# Editing a minibinder against a bacterial dehydratase

The target is bacterial (3R)-hydroxymyristoyl-ACP dehydratase: MTQLPLLRQMHPFRFLDEASLSDDPNGIVGRRRFHADEFYFQGHFPGDPIVPGVLLLEAMAQLSRAYINARHGTIRHGYLAKVASATFHRIVRPGDCVQFRATLVGTDHEMADESSGYYAFKCGAHIGRERVARAEILLHEARSPASDFRSDTERGGSNER

The starting design is a 63-residue minibinder: SLEVTFELEGMDPEGIIAESEEQIRKLERLLEEGKLSERDRRLARYYIDFFEYLIEIGESMRQ

The predicted pose of the binder on its target:
Amino acid sequence: MTQLPLLRQMHPFRFLDEASLSDDPNGIVGRRRFHADEFYFQGHFPGDPIVPGVLLLEAMAQLSRAYINARHGTIRHGYLAKVASATFHRIVRPGDCVQFRATLVGTDHEMADESSGYYAFKCGAHIGRERVARAEILLHEARSPASDFRSDTERGGSNER
Amino acid sequence: SLEVTFELEGMDPEGIIAESEEQIRKLERLLEEGKLSERDRRLARYYIDFFEYLIEIGESMRQ
Repeated sequence: MTQLPLLRQMHPFRFLDEASLSDDPNGIVGRRRFHADEFYFQGHFPGDPIVPGVLLLEAMAQLSRAYINARHGTIRHGYLAKVASATFHRIVRPGDCVQFRATLVGTDHEMADESSGYYAFKCGAHIGRERVARAEILLHEARSPASDFRSDTERGGSNER
Repeated sequence: SLEVTFELEGMDPEGIIAESEEQIRKLERLLEEGKLSERDRRLARYYIDFFEYLIEIGESMRQ
């Protein structure tokens, strides 16, 4: 997924209630309680409300981005470049409070250089001691120029660049 | 128990749709076989809904 556009197509939904850097210098933790009145439960599913799996994946990506922003001290923008693996272990229901964690496991650059690049994270989600989900993701993040205006709708490799 | 591990490489809408359709077919076959536990049947449907949403994303990226 280029950039998880799930947030653009979803109601203005907060994925994390809180997040904080962990004792692990490469780690960040977060939390999200899913309330019964959230809009997507009306259609997912009538009589059997379940948190969609894409929202768990988005929460993991948002937590990982929060780590990047915290370590660089600047706001960055980018996209989810790859899901290297992901597994859902348990359905999440209204009332569940999910604890998320993300650990930076690799980069293609030095963090102190404030350069753009790729960040590899190992992520997990739990309710108490019960595993809910895990993912290994790759984010691309950069300082936020006016880059959203750079989309070239017709590039087709036509240019000699 | 049911374990589905998937990978999404490159943000090509056709690739997202194709991978998602393949995973849905595999999961539907498992459900039709009737050998999954109640827990794993629910989880299989959870994955199907996830991949169906990815197809919707891929379709919207084409337009």

The binder meets the site in two ways. Its N-terminal loop runs along a target strand, from K82 to T87, making backbone hydrogen bonds. Its second helix covers a largely nonpolar target patch formed by I50, G53, V54, F88 and I91, with H89 and F45 nearby.

All structures here are computed, and each effect comes from comparing modelled interfaces, so nothing is measured. Each round makes one edit to the baseline, the best binder so far.

## Round 1: Y46F

On the second helix, Y46 rests against target I50, G53, F88 and I91 and hydrogen-bonds to the backbone of V51 and G53. With phenylalanine, predicted affinity is about the same, and the edit is not kept. The ring retains its packing partners without the hydroxyl, suggesting that those hydrogen bonds bring little net benefit.

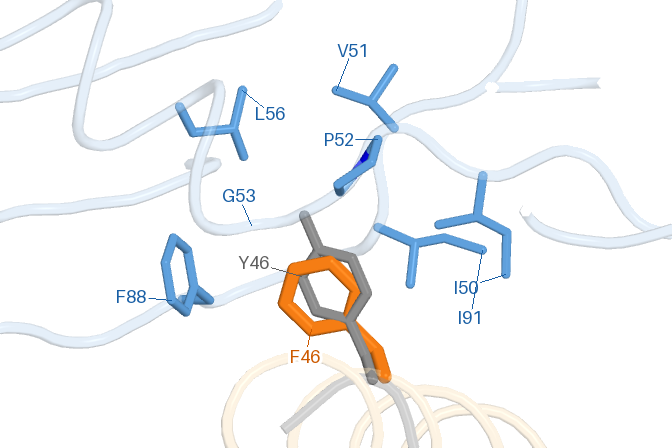
Y46F near target I50, V51, G53 and F88, with the old side chain gray, the new one orange and target residues blue. The close-ups each come from a single predicted structure, whose polar contacts are dashed; only those that persist from model to model count as bonds in the text.

## Round 2: R39M

R39 hydrogen-bonds to the backbone of target H89. Methionine in its place is predicted to weaken binding greatly. The variant has no reliable placement on the target, so contacts cannot explain the loss, though a nonpolar side chain may suit this position poorly.

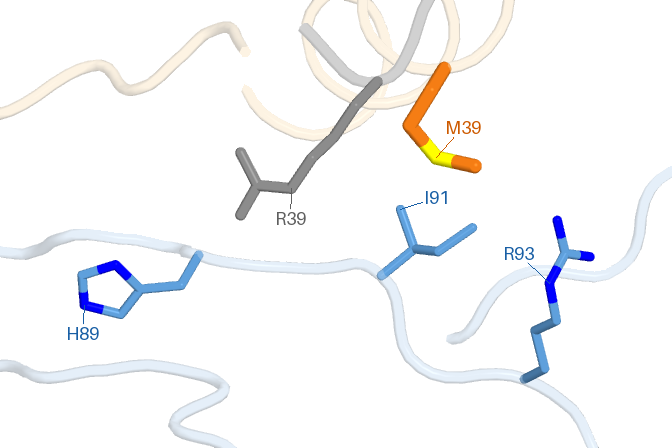
R39M beside target H89, I91 and R93.

## Round 3: L43Q

L43, which leans on target H89, becomes glutamine. Predicted affinity is far lower, and the binder's position becomes uncertain. A polar amide is probably a poor substitute for leucine's hydrocarbon surface.

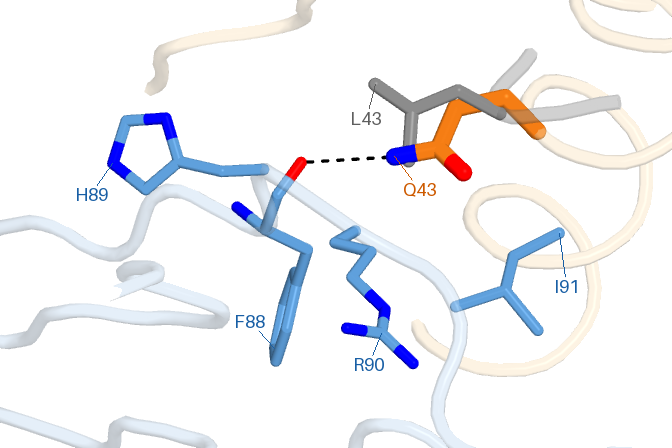
L43Q with target F88, H89, R90 and I91.

## Round 4: Y47R

Y47 both presses against target F88 and hydrogen-bonds to its backbone. Arginine here is predicted to weaken binding sharply. No dependable complex emerges, perhaps because a flexible, charged chain cannot reproduce a ring that packs while holding a hydroxyl in place.

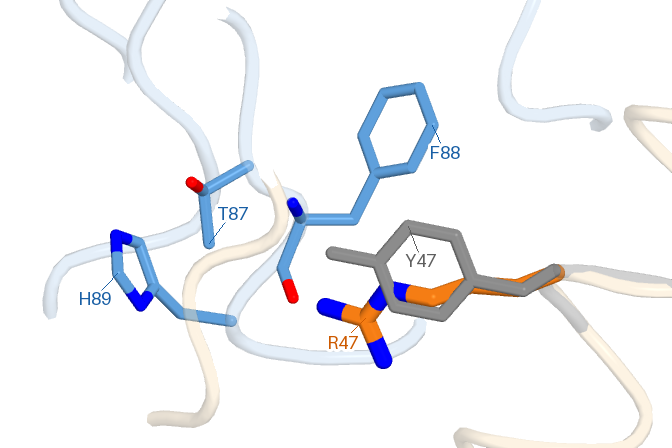
Y47R, overlaid on the earlier pose, near target T87, F88 and H89.

## Round 5: Y53Q

Y53, lying against target L6 and V54, changes to glutamine. Predicted affinity is higher, and Y53Q enters the baseline. Q53 gives up target L6, keeps V54 and adds a hydrogen bond to H44, while binder R42 gains a salt bridge to target D48. A slimmer, polar residue may let the helix engage this target loop better.

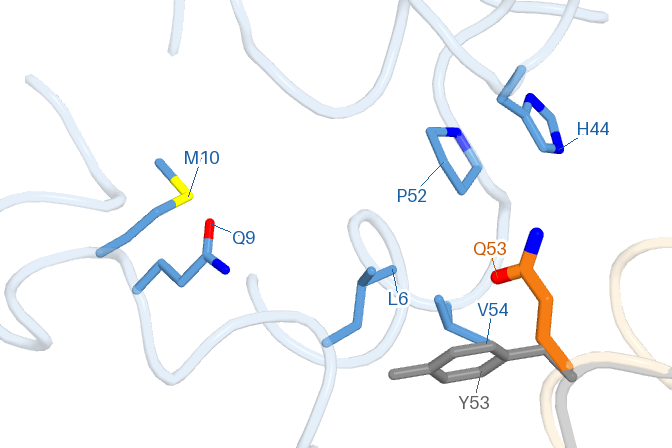
Y53Q among target L6, H44, P52 and V54.

## Round 6: V4M

In the binder's loop, V4 makes a backbone hydrogen bond with target T87. Methionine leaves predicted affinity essentially unchanged, so valine stays. The bond persists, as is reasonable for an interaction made through the main chain.

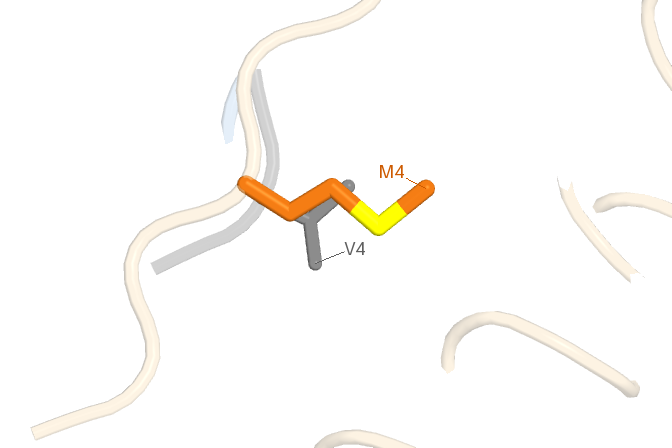
V4M, with no target residue close enough to be drawn.

## Round 7: R39L

Leucine replaces R39, the hydrogen-bond partner of target H89's backbone. The edit is predicted to weaken binding. As with methionine, the complex is poorly defined, which again hints that a greasy residue is unwelcome here.

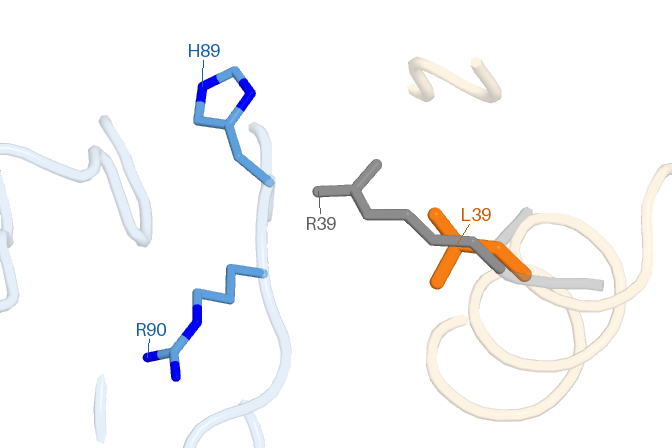
R39L next to target H89 and R90.

## Round 8: F50Y

F50 nestles among target G53, V54, L57 and F88. With tyrosine, predicted affinity is much lower. No trustworthy pose is available to inspect, but the added hydroxyl would plausibly crowd this nonpolar spot or be buried without a partner.

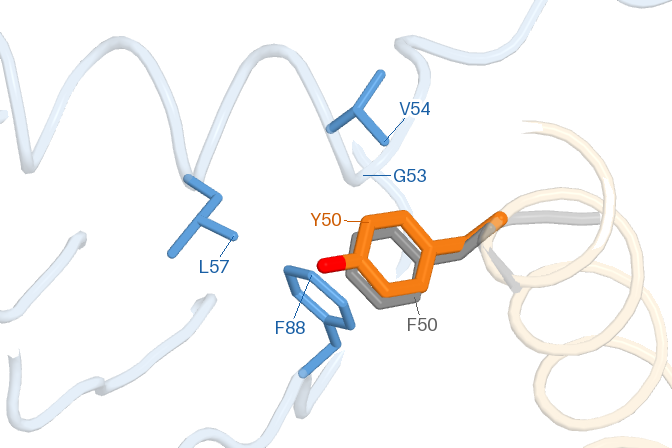
F50Y, superimposed on the earlier pose, with target G53, V54, L57 and F88.

## Round 9: L43F

L43, in contact with target H89, becomes phenylalanine. Predicted affinity is lower. The ring reaches target F88, H89, R90 and I91, but binder Y46 loses its hydrogen bond to target V51 and its contact with P52, and binder V4 loses its bond to target T87. The extra bulk seems to buy local contact at the expense of the wider fit.

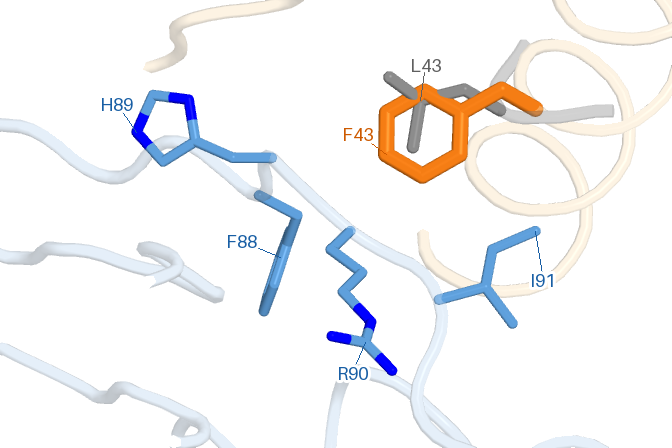
L43F alongside target F88, H89, R90 and I91.

## Round 10: F6K

F6 pairs its backbone with target A86 and sits against A86 and F88. Lysine is predicted to weaken binding severely, and the binder finds no clear placement. Lysine has the same backbone groups, so the likelier cause is trading a nonpolar ring for a charge.

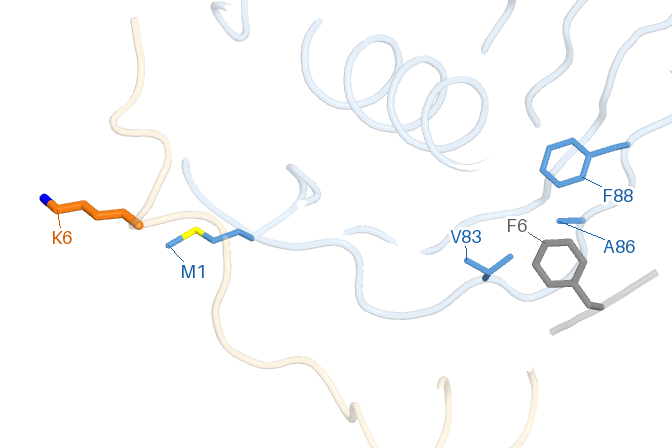
F6K, placed on the earlier pose, near target V83, A86 and F88.

## Round 11: R39E

Glutamate reverses the charge of R39, which bonds to the backbone of target H89. Predicted affinity holds roughly level, and the baseline keeps arginine. E39 makes no consistent target contact, so that bond appears dispensable. Given the methionine and leucine results, what matters may be a water-friendly side chain of either charge.

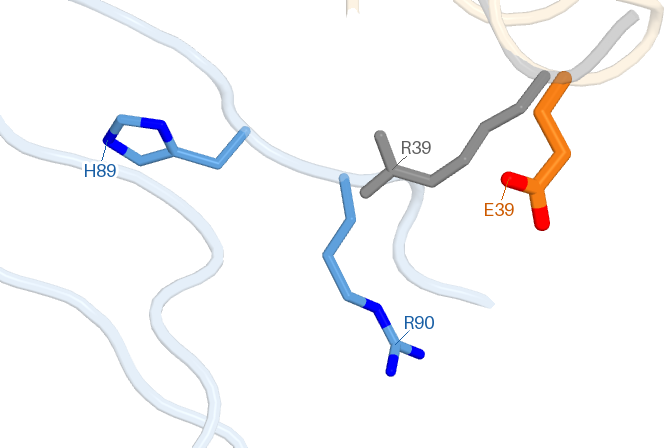
R39E near target H89 and R90.

## Round 12: V4Q

V4, linked to target T87 by a backbone hydrogen bond, changes to glutamine. Predicted affinity is far lower, with no settled arrangement of the two chains. Since methionine is tolerated, the position may prefer nonpolar residues, although its contacts do not show why.

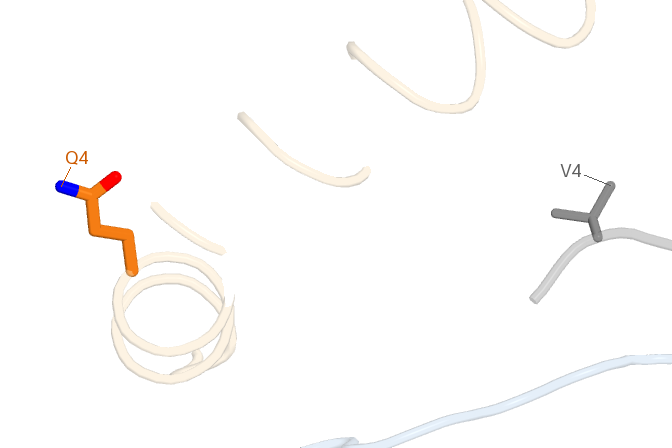
V4Q, overlaid on the earlier pose, with no target residue near enough to draw.

## Round 13: Y46F

In the baseline carrying Y53Q, Y46 touches target I50, P52, G53, F88 and I91 and hydrogen-bonds to the backbone of V51 and G53. Phenylalanine is predicted to strengthen binding, making the baseline Y46F+Y53Q.

F46 retains target I50, G53, F88 and I91, and binder L43 gains contact with target R90. Burying a hydroxyl may cost as much as its bonds repay, or more. The same edit is neutral in round 1 with much the same contacts, so they do not explain the difference; the Y53Q background may matter.

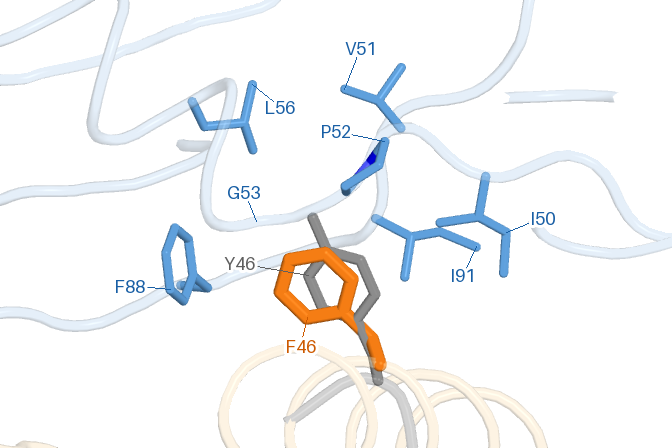
Y46F amid target I50, P52, G53, F88 and I91.

## Round 14: L43V

L43 now lies against target H89 and R90. Valine is predicted to weaken binding greatly, and the docking becomes unreliable. Valine is shorter and less comfortable in a helix; taken with glutamine and phenylalanine, it suggests that leucine's size, shape and nonpolar character all count.

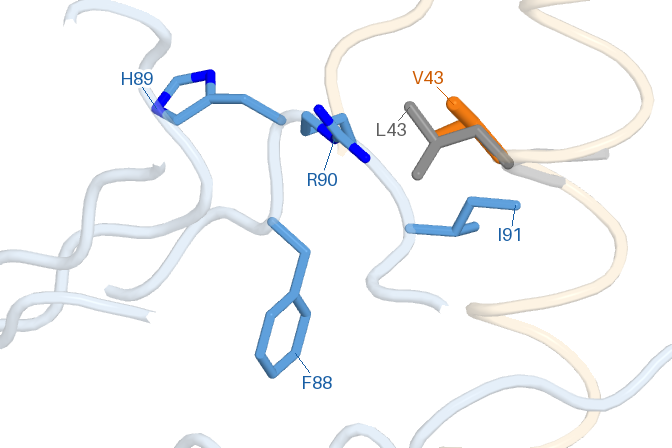
L43V, set on the earlier pose, with target F88, H89, R90 and I91.

## Round 15: F50V

Valine replaces F50, whose ring contacts target G53, V54, L57 and F88. Predicted affinity is much lower, and no convincing complex forms. Valine probably leaves the patch underfilled, whereas tyrosine adds unwanted polarity or length.

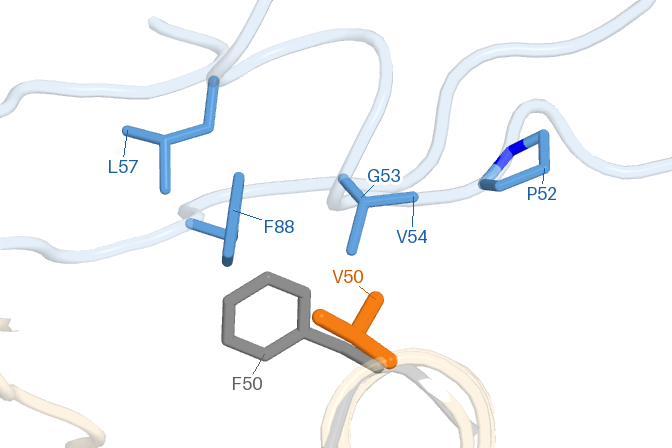
F50V, mapped onto the earlier pose, near target G53, V54, L57 and F88.

## Round 16: G10A

G10 only grazes target A81. Alanine is predicted to strengthen binding, and G10A joins the baseline. A10 rests on target A81 and forms a backbone-to-backbone hydrogen bond with it. Binder F6 and E9 gain packing against target L57 and K82, respectively, while binder M11 leaves target L80 and A81. Being less flexible than glycine, alanine may steady the loop and extend its pairing with the strand.

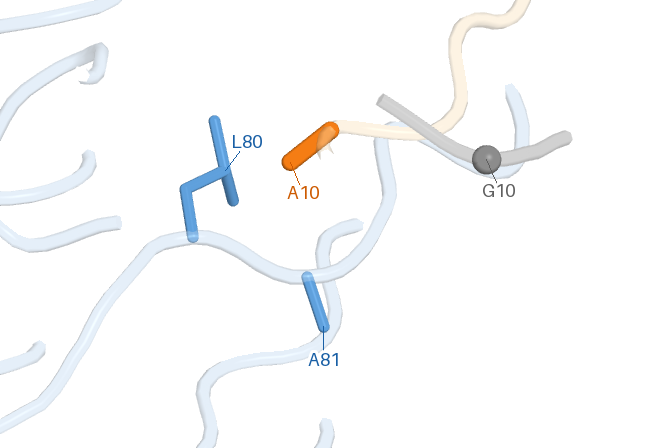
G10A beside target L80 and A81, with the old binder laid onto the new pose.

## Round 17: T5V

T5 hydrogen-bonds to target T87, and valine swaps its hydroxyl for a methyl group. Predicted affinity is far lower, so threonine stays. V5 merely brushes target S85, A86 and T87, and binder F6 loses contact with target L57. Because the two side chains are similar in shape, the missing hydroxyl is the likely cause.

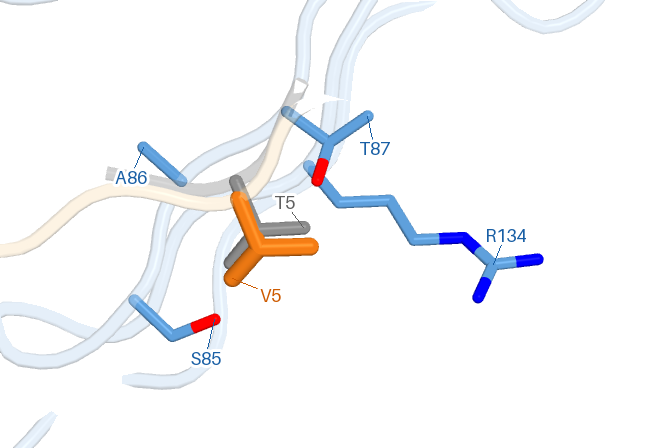
T5V near target S85, A86, T87 and R134.

## The resulting design: G10A+Y46F+Y53Q

The best design overall, with far higher predicted affinity than the start, is: SLEVTFELEAMDPEGIIAESEEQIRKLERLLEEGKLSERDRRLARFYIDFFEQLIEIGESMRQ

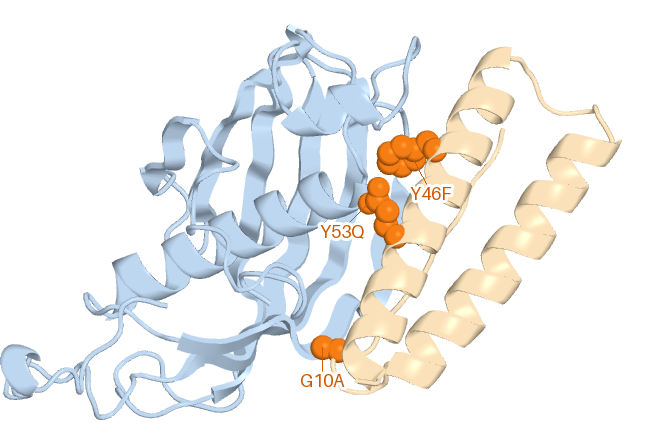
The final complex, with the target pale blue, the binder pale orange and the side chains of G10A+Y46F+Y53Q as orange spheres.

## What this target wants from a binder

Along the target strand, the predictions favor backbone pairing, with binder F6, L8 and A10 bonded to target A86, V83 and A81, respectively. In this binder loop they prefer a nonpolar residue at 4, threonine's hydroxyl at 5, phenylalanine over lysine at 6, and alanine over glycine at 10. Binder E9 adds a salt bridge to target K82, though no edit tests it.

On the binder's helix, they favor a closely fitted nonpolar core: phenylalanines at 46 and 50 over the patch around target G53 and F88, tyrosine at 47 to reach the F88 backbone, and leucine at 43 against target H89 and R90. Polar residues suit the flanks. Binder position 39 accepts arginine or glutamate, and R39 ends up in a salt bridge with target E130. Glutamine is preferred to tyrosine at 53, although in the final complex it is binder D49 that hydrogen-bonds to target H44.

The predictions argue against positive charge at binder positions 6 and 47, added polarity at 4, 43 and 50, larger or smaller residues at 43 and 50, and nonpolar replacements at 5 and 39.